User: The target is an Hpt domain-containing protein from Gammaproteobacteria.

Target sequence: MEEAPPASGGIENDPELQEIFKQETSSHFATISGFIEQTRAGNNDAAQIPAEIPRAFHTICGSARMVGLMPLASLNKSLELYTDSLVEQQQAPDKTALALMEDGVDTGKALIAWLFDKSQAEPNIESLLSRIEAAGQRRRPSAPKKQPTTDTPPESN

Starting binder: SMYDELRRLFRELYRRVEEDPENAEEIFRDFERRFRELHRRYGVSREIRRRYRMLRGVAEAYKRGMPPEDLVEDFASFVEDALDAVEEEARAQ

This is the structural model for those sequences.
Amino acid sequence: MEEAPPASGGIENDPELQEIFKQETSSHFATISGFIEQTRAGNNDAAQIPAEIPRAFHTICGSARMVGLMPLASLNKSLELYTDSLVEQQQAPDKTALALMEDGVDTGKALIAWLFDKSQAEPNIESLLSRIEAAGQRRRPSAPKKQPTTDTPPESN
Amino acid sequence: SMYDELRRLFRELYRRVEEDPENAEEIFRDFERRFRELHRRYGVSREIRRRYRMLRGVAEAYKRGMPPEDLVEDFASFVEDALDAVEEEARAQ
Repeated sequence: MEEAPPASGGIENDPELQEIFKQETSSHFATISGFIEQTRAGNNDAAQIPAEIPRAFHTICGSARMVGLMPLASLNKSLELYTDSLVEQQQAPDKTALALMEDGVDTGKALIAWLFDKSQAEPNIESLLSRIEAAGQRRRPSAPKKQPTTDTPPESN
Repeated sequence: SMYDELRRLFRELYRRVEEDPENAEEIFRDFERRFRELHRRYGVSREIRRRYRMLRGVAEAYKRGMPPEDLVEDFASFVEDALDAVEEEARAQ
């Protein structure tokens, strides 16, 4: 039986949480990268981004908040919202969308590496965030209003 | 069964936090006590214990100043992950 959790709250004092965080984010990055690779190779029969992709960004965002890596949280939240809009509008990703997701994964990995090795420079995300926001505005025209809660799958209870 | 109790426990955590996020520390402390009881009684798997550890991490982030709306969002996400793990193990039985 495992002992009580460590008294301190920081990631640097919790090796088990560090390992969980690394494994969880790596798994989600692999999901995203795999989709990008299959789409560029023409092996993906679906014309649109699967809901799994914004979900992966969402989970990375929460994991980043959990460990206090707020630039990673902001980056993945932006990509979650962007890709979620593509899913909602049933749009296939173009080359710009794939490049933004790829840059997001690469920058996210660099942020995590920086978290565990501060001798390297902290990656800057502002230019990438601006690119994501600009791309999202081009993809969010005046679509009919939609109440996501009325179309959400039933919560299991 | 253990899996029925785990499903109820995780769903109750999210429901209570969503309804009353300002009481999240006490809600999580109660959840933590009940989770440890289930682990003591049944021997909860490593994977489900990892999901618990992620939820504890969010609760600690809340103590450090995470806004309540982020707390509710992150608990929702990690409870869904925990429930998925429970269902996968239940199917494997």

Reply: All structures and binding effects here are computed, not measured.

User: Binder Arg50 rests against target Ile20 and hydrogen-bonds to Gln23. What does R50M do?

Reply: It is predicted to impair binding severely, and no reliable complex emerges. Methionine could still cover Ile20, so the missing charged, hydrogen-bonding tip is the likely problem.

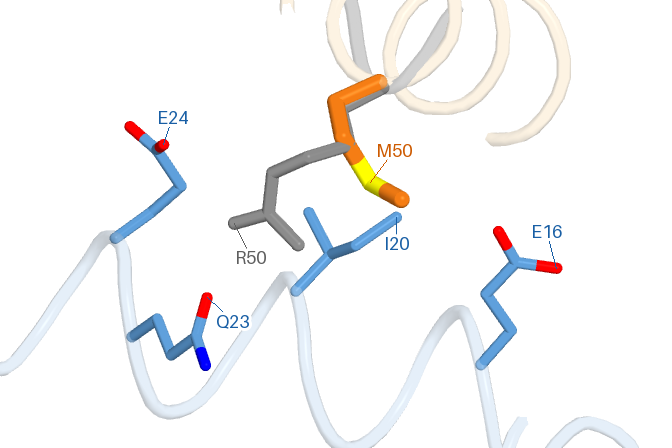
R50M overlaid on the earlier pose near target Ile20, Gln23 and Glu24, with the old side chain gray, the new one orange and target residues blue. Throughout, dashed lines are the polar contacts of just the one model drawn; the text goes by what most predictions agree on, which may be fewer bonds.

User: What about R36E+R51Y+D70E? Binder Arg36 grazes target Ala4 and Pro5, Arg51 forms a salt bridge with Glu24, and Asp70 lies against Arg65.

Reply: This mutant is predicted to bind far worse, with no dependable placement on the target. Tyrosine cannot supply a positive charge for Glu24, which may matter, but the edits are not separated.

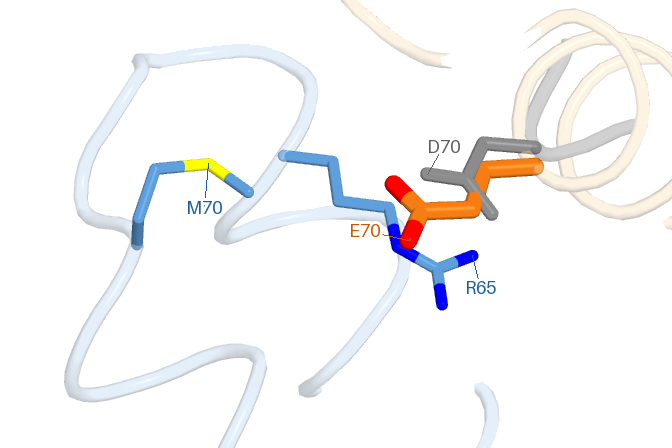
D70E beside target Arg65 and Met70.

User: In E32Q+F78S, binder Glu32 only brushes target Pro5, while Phe78 sits against Gly62. How does that fare?

Reply: It is expected to reduce affinity sharply, leaving the binding mode uncertain. Glycine exposes a flat patch of helix that a ring can cover and serine cannot, though E32Q may contribute too.

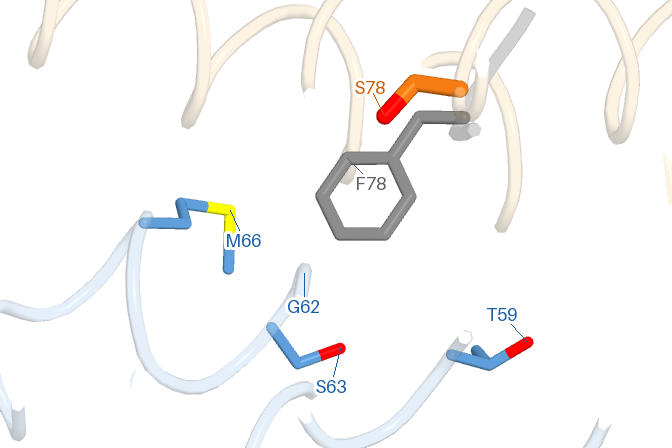
F78S with target Thr59, Gly62, Ser63 and Met66.

User: And R36H+A61V+E73G? Binder Arg36 skims target Ala4 and Pro5, and Ala61 touches target Met66. Binder Glu73 hydrogen-bonds to His58 and pairs with Arg65 and Lys77, close to the target's Glu80.

Reply: Predicted binding is much worse, and the complex is poorly defined. Glycine removes those charge pairs and may loosen the binder's fourth helix, but the other edits could share the blame.

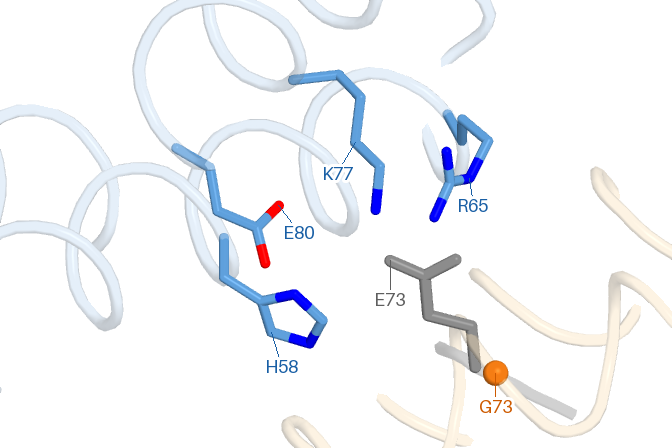
E73G overlaid on the earlier pose near target His58, Arg65 and Lys77.

User: Binder Asp74 forms a salt bridge with target Arg65, and Ser77 lightly touches His58 and Thr59. What happens with D74N+S77F?

Reply: The pair is predicted to impair binding heavily, giving no trustworthy structure. Neutralizing a partner of Arg65 or crowding the target helix with a ring could each be responsible.

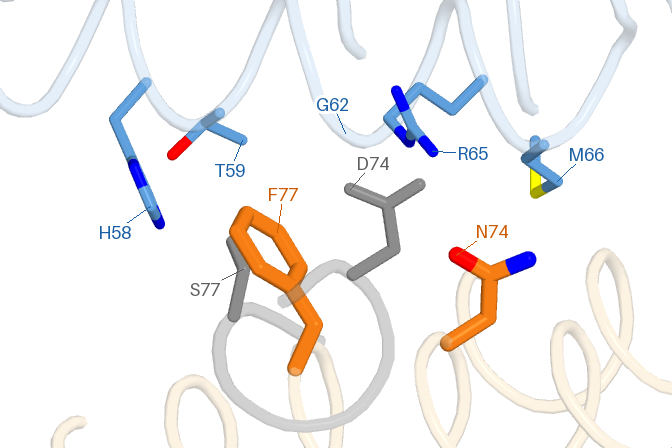
S77F and D74N near target His58, Thr59 and Arg65.

User: Binder Arg64 hydrogen-bonds to the backbone of target Gly9 and Met66. How does R64Q do?

Reply: It is expected to reduce affinity greatly, and the binder finds no convincing position. Glutamine can donate hydrogen bonds, but perhaps lacks the reach and charge that suit these backbone carbonyls.

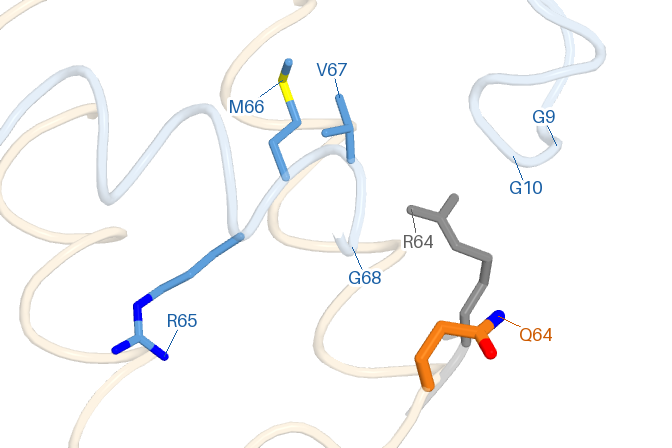
R64Q near target Gly9, Gly10 and Met66.

User: What about R50K, at the binder arginine that contacts target Ile20 and Gln23?

Reply: This mutant is predicted to bind better and becomes the current lead. Lys50 stays against Ile20 and forms a salt bridge with target Glu24. Binder Glu80 and Asp81 gain salt bridges to target Arg55, while binder Arg49 loses target Glu2 and binder Met54 leaves target Met66. Taken with R50M, this suggests the position needs a positive charge, with lysine better placed for Glu24.

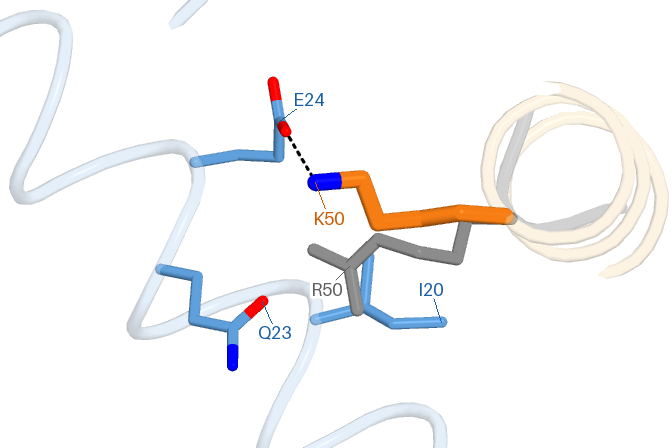
R50K with target Ile20, Gln23 and Glu24.

User: Now F35I+R53Q+D81N on that lead. Binder Phe35 has no steady target contact, Arg53 lies along Ile20 and pairs with Glu16, and Asp81 pairs with Arg55.

Reply: It is predicted to bind far worse than the current lead, with no reliable arrangement. Losing charge pairing on both contacting helices is a plausible cause, although F35I could also disturb the binder's fold.

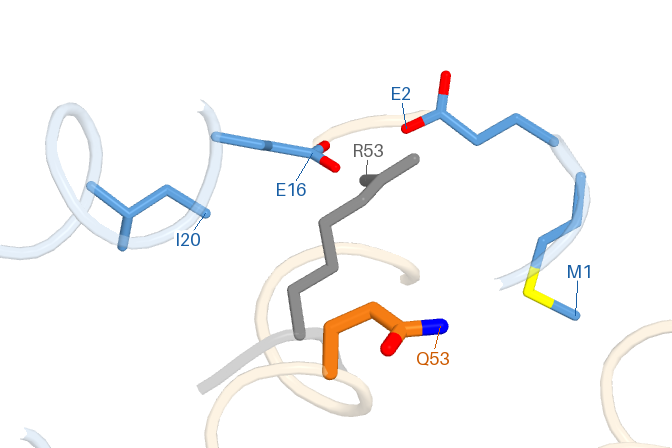
R53Q overlaid on the earlier pose near target Glu16 and Ile20.

User: Binder Arg51 pairs with target Glu24, and the loop residue Asp70 rests on Arg65. What does R51K+D70F do?

Reply: It is expected to enhance affinity, so both edits join the current lead. Lys51 keeps the salt bridge and also lies against Glu24, while Phe70 rests on Arg65, possibly a favorable meeting of ring and cation. Binder Lys50 reaches target Gln23, Arg53 pairs with Asp14, and Met54 touches Phe21. The Asp81 bridge to target Arg55 disappears, as does packing by binder Ala61 on target Met66 and Arg53 on Glu16. Neither edit can be credited alone.

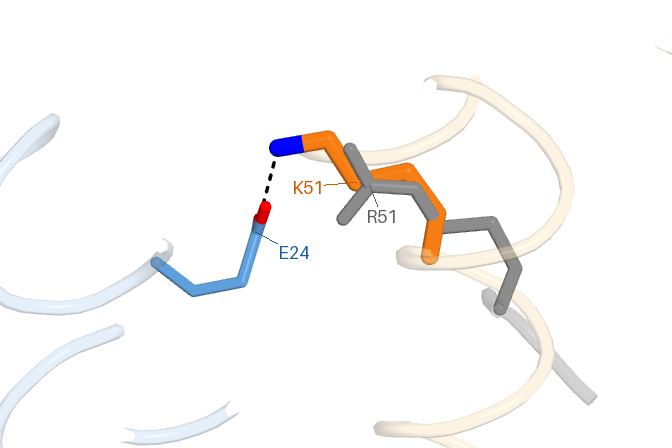
R51K beside target Glu24.

User: In this lead, binder Arg64 only grazes target Ala7, Gly10 and Met66. Binder Asp81 hydrogen-bonds to His28, near the like-charged Glu24. What about R64Y+D81K?

Reply: The mutant is predicted to impair binding substantially. Tyr64 settles on target Ala7 and Lys81 on Thr59, but the His28 hydrogen bond goes, along with packing of binder Lys51 on Glu24 and Met54 on Phe21. The new contacts, including some gained by binder Ala61 and Met66, apparently do not compensate.

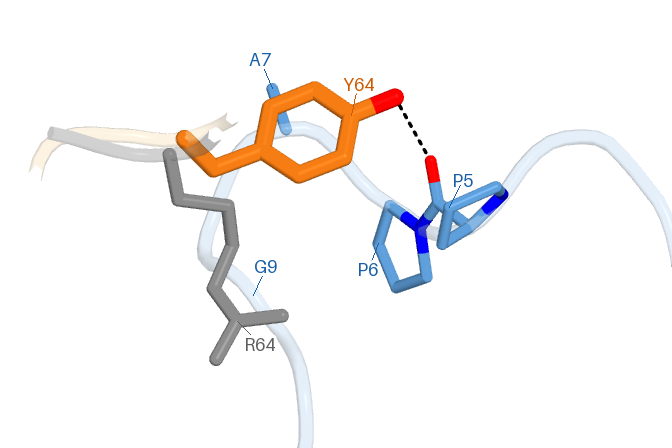
R64Y near target Pro6, Ala7 and Gly9, with the old binder overlaid on the new pose.

User: Binder Gly57 just brushes target Met66. How does G57H fare?

Reply: Expect a large reduction in predicted affinity. His57 contacts target Leu17 and Met66, but the binder shifts. Its Arg53 loses target Asp14, Met54 loses Phe21, and Lys51 packs less against Glu24. The close approach of the third helix probably leaves little room for a bulky side chain.

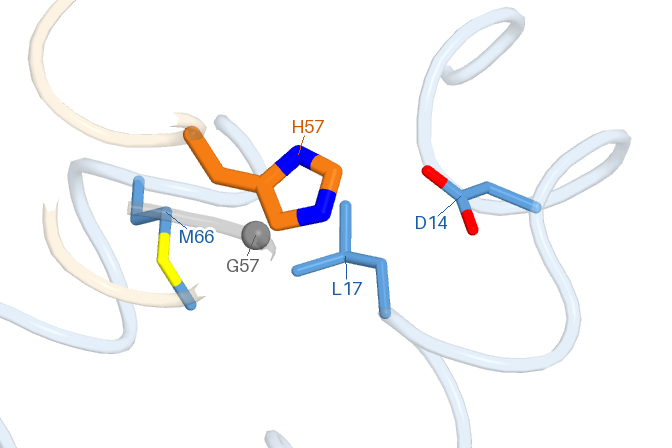
G57H with target Asp14, Leu17 and Met66.

User: What about V58T+A76G+E80D? Binder Val58 rests on target Met66, Ala76 has no lasting target contact, and binder Glu80 lies against Arg55.

Reply: This combination is predicted to improve binding and is carried forward as the current lead. Asp80 makes a backbone hydrogen bond with target Arg55, Thr58 only grazes target Met66, and Gly76 still has no steady contact. Binder Glu73 loses a backbone hydrogen bond with His58. The Arg55 interaction may help, but the contacts do not clearly explain the gain.

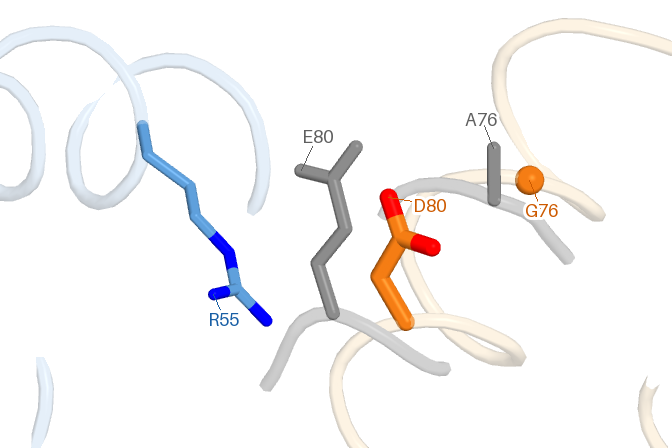
E80D and A76G with target Arg55.

User: Binder Arg53 now pairs with target Asp14 and Glu16 and covers Ile20. Gly57 skims target Leu17 and Met66, and Asp80 has that bond with Arg55. What does R53Y+G57R+D80Q do?

Reply: It is predicted to bind much worse. Tyr53 lies on target Glu16, Leu17 and Ile20 without charge pairing. Arg57 takes over Asp14 and contacts Leu17 and Met66, while Gln80 hardly reaches Arg55. As with G57H, binder Met54 loses target Phe21, again hinting that bulk at 57 holds the helix away, though the other edits may contribute.

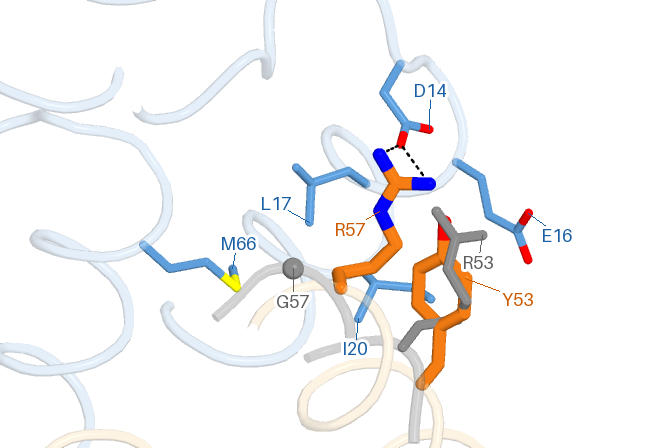
R53Y and G57R near target Asp14, Glu16, Leu17, Ile20 and Met66.

User: Binder Phe78 covers target Thr59, Gly62 and Ser63. What happens with F78Y?

Reply: It is expected to reduce affinity. Tyr78 hydrogen-bonds to the side chain and backbone of Ser63 and keeps Thr59, but leaves Gly62, and binder Asp80 loses its bond with Arg55. Close nonpolar coverage seems worth more here than added hydrogen bonds.

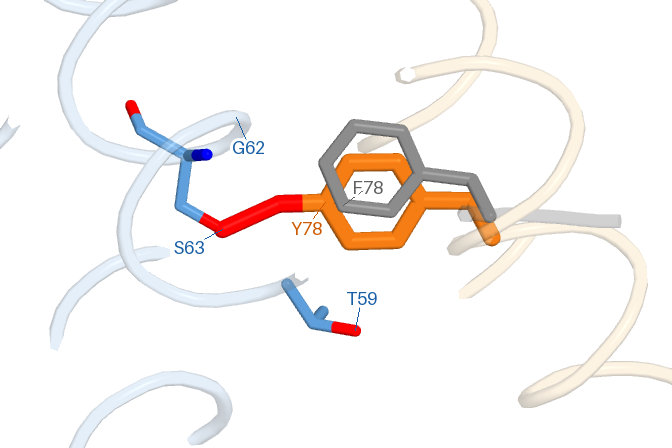
F78Y with target Thr59, Gly62 and Ser63.

User: And K51E+E73A? Binder Lys51 lies against target Glu24 in a salt bridge, while Glu73 touches His58 and pairs with Arg65 and Lys77.

Reply: This mutant is predicted to impair binding drastically, and no credible complex forms. Glu51 would face another acid, and Ala73 cannot pair with the target's basic residues. Either could account for it.

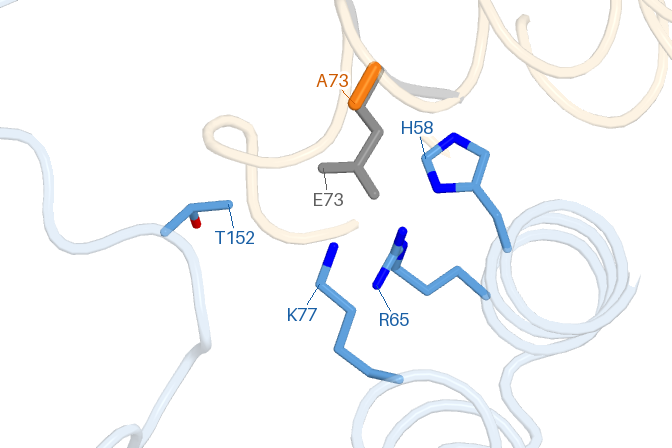
E73A overlaid on the earlier pose near target His58, Arg65 and Lys77.

User: What about E73M+D74E? Binder Glu73 has those same contacts, and Asp74 pairs with target Arg65.

Reply: It is predicted to bind far worse. Met73 only brushes target His58 and Arg65, and Glu74 lies against Gly62 and Arg65 without a salt bridge. Keeping an acid at 74 is apparently not enough when its length changes and its neighbor loses its charge.

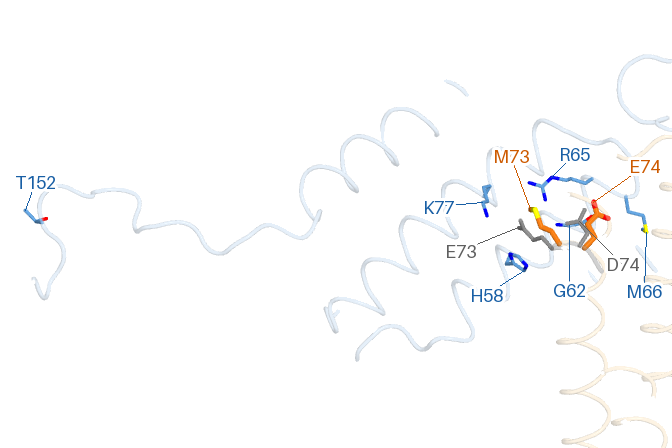
E73M and D74E near target His58, Gly62, Arg65 and Lys77.

User: Which design comes out best?

Reply: The current lead, carrying R50K+R51K+V58T+D70F+A76G+E80D, is predicted to bind far better than the starting binder, with a confidently modelled interface.

Final sequence: SMYDELRRLFRELYRRVEEDPENAEEIFRDFERRFRELHRRYGVSREIRKKYRMLRGTAEAYKRGMPPEFLVEDFGSFVDDALDAVEEEARAQ

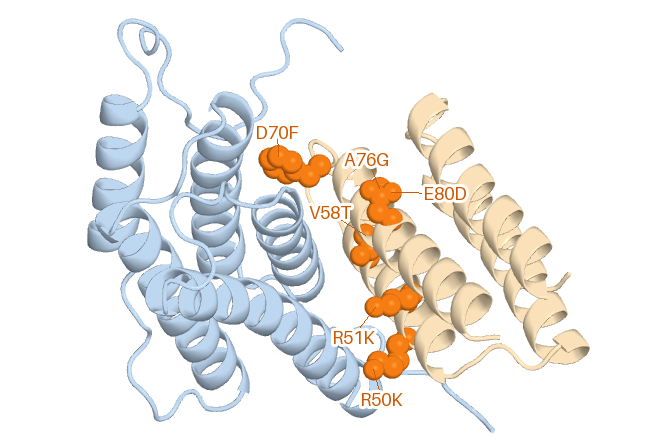
The final complex, with the target pale blue, the binder pale orange and side chains that differ from the start as orange spheres.

User: What does this target want from a binder?

Reply: The predictions favor opposite charges on the binder's two contacting helices. On the third, Lys50, Lys51 and Arg53 meet the target's acidic Asp14, Glu16 and Glu24. Binder Met54 supplies nonpolar contact with target Ile20, Phe21 and Met66, glycine at 57 leaves room, and Arg64 reaches the backbone of target Gly9.

On the fourth helix, they favor acids: Glu73 and Asp74 for target Arg65, with Glu73 also serving Lys77, and Asp80, Asp81 and Asp84 around target Arg55. Binder Phe78 suits the flat patch at Gly62, and Phe70 in the preceding loop rests on Arg65.

They disfavor removing or reversing these charges, adding bulk at binder position 57, and making 78 small or polar. The evidence is most direct at 50, 57, 64 and 78, where edits appear alone; elsewhere it rests on combined edits or modelled contacts.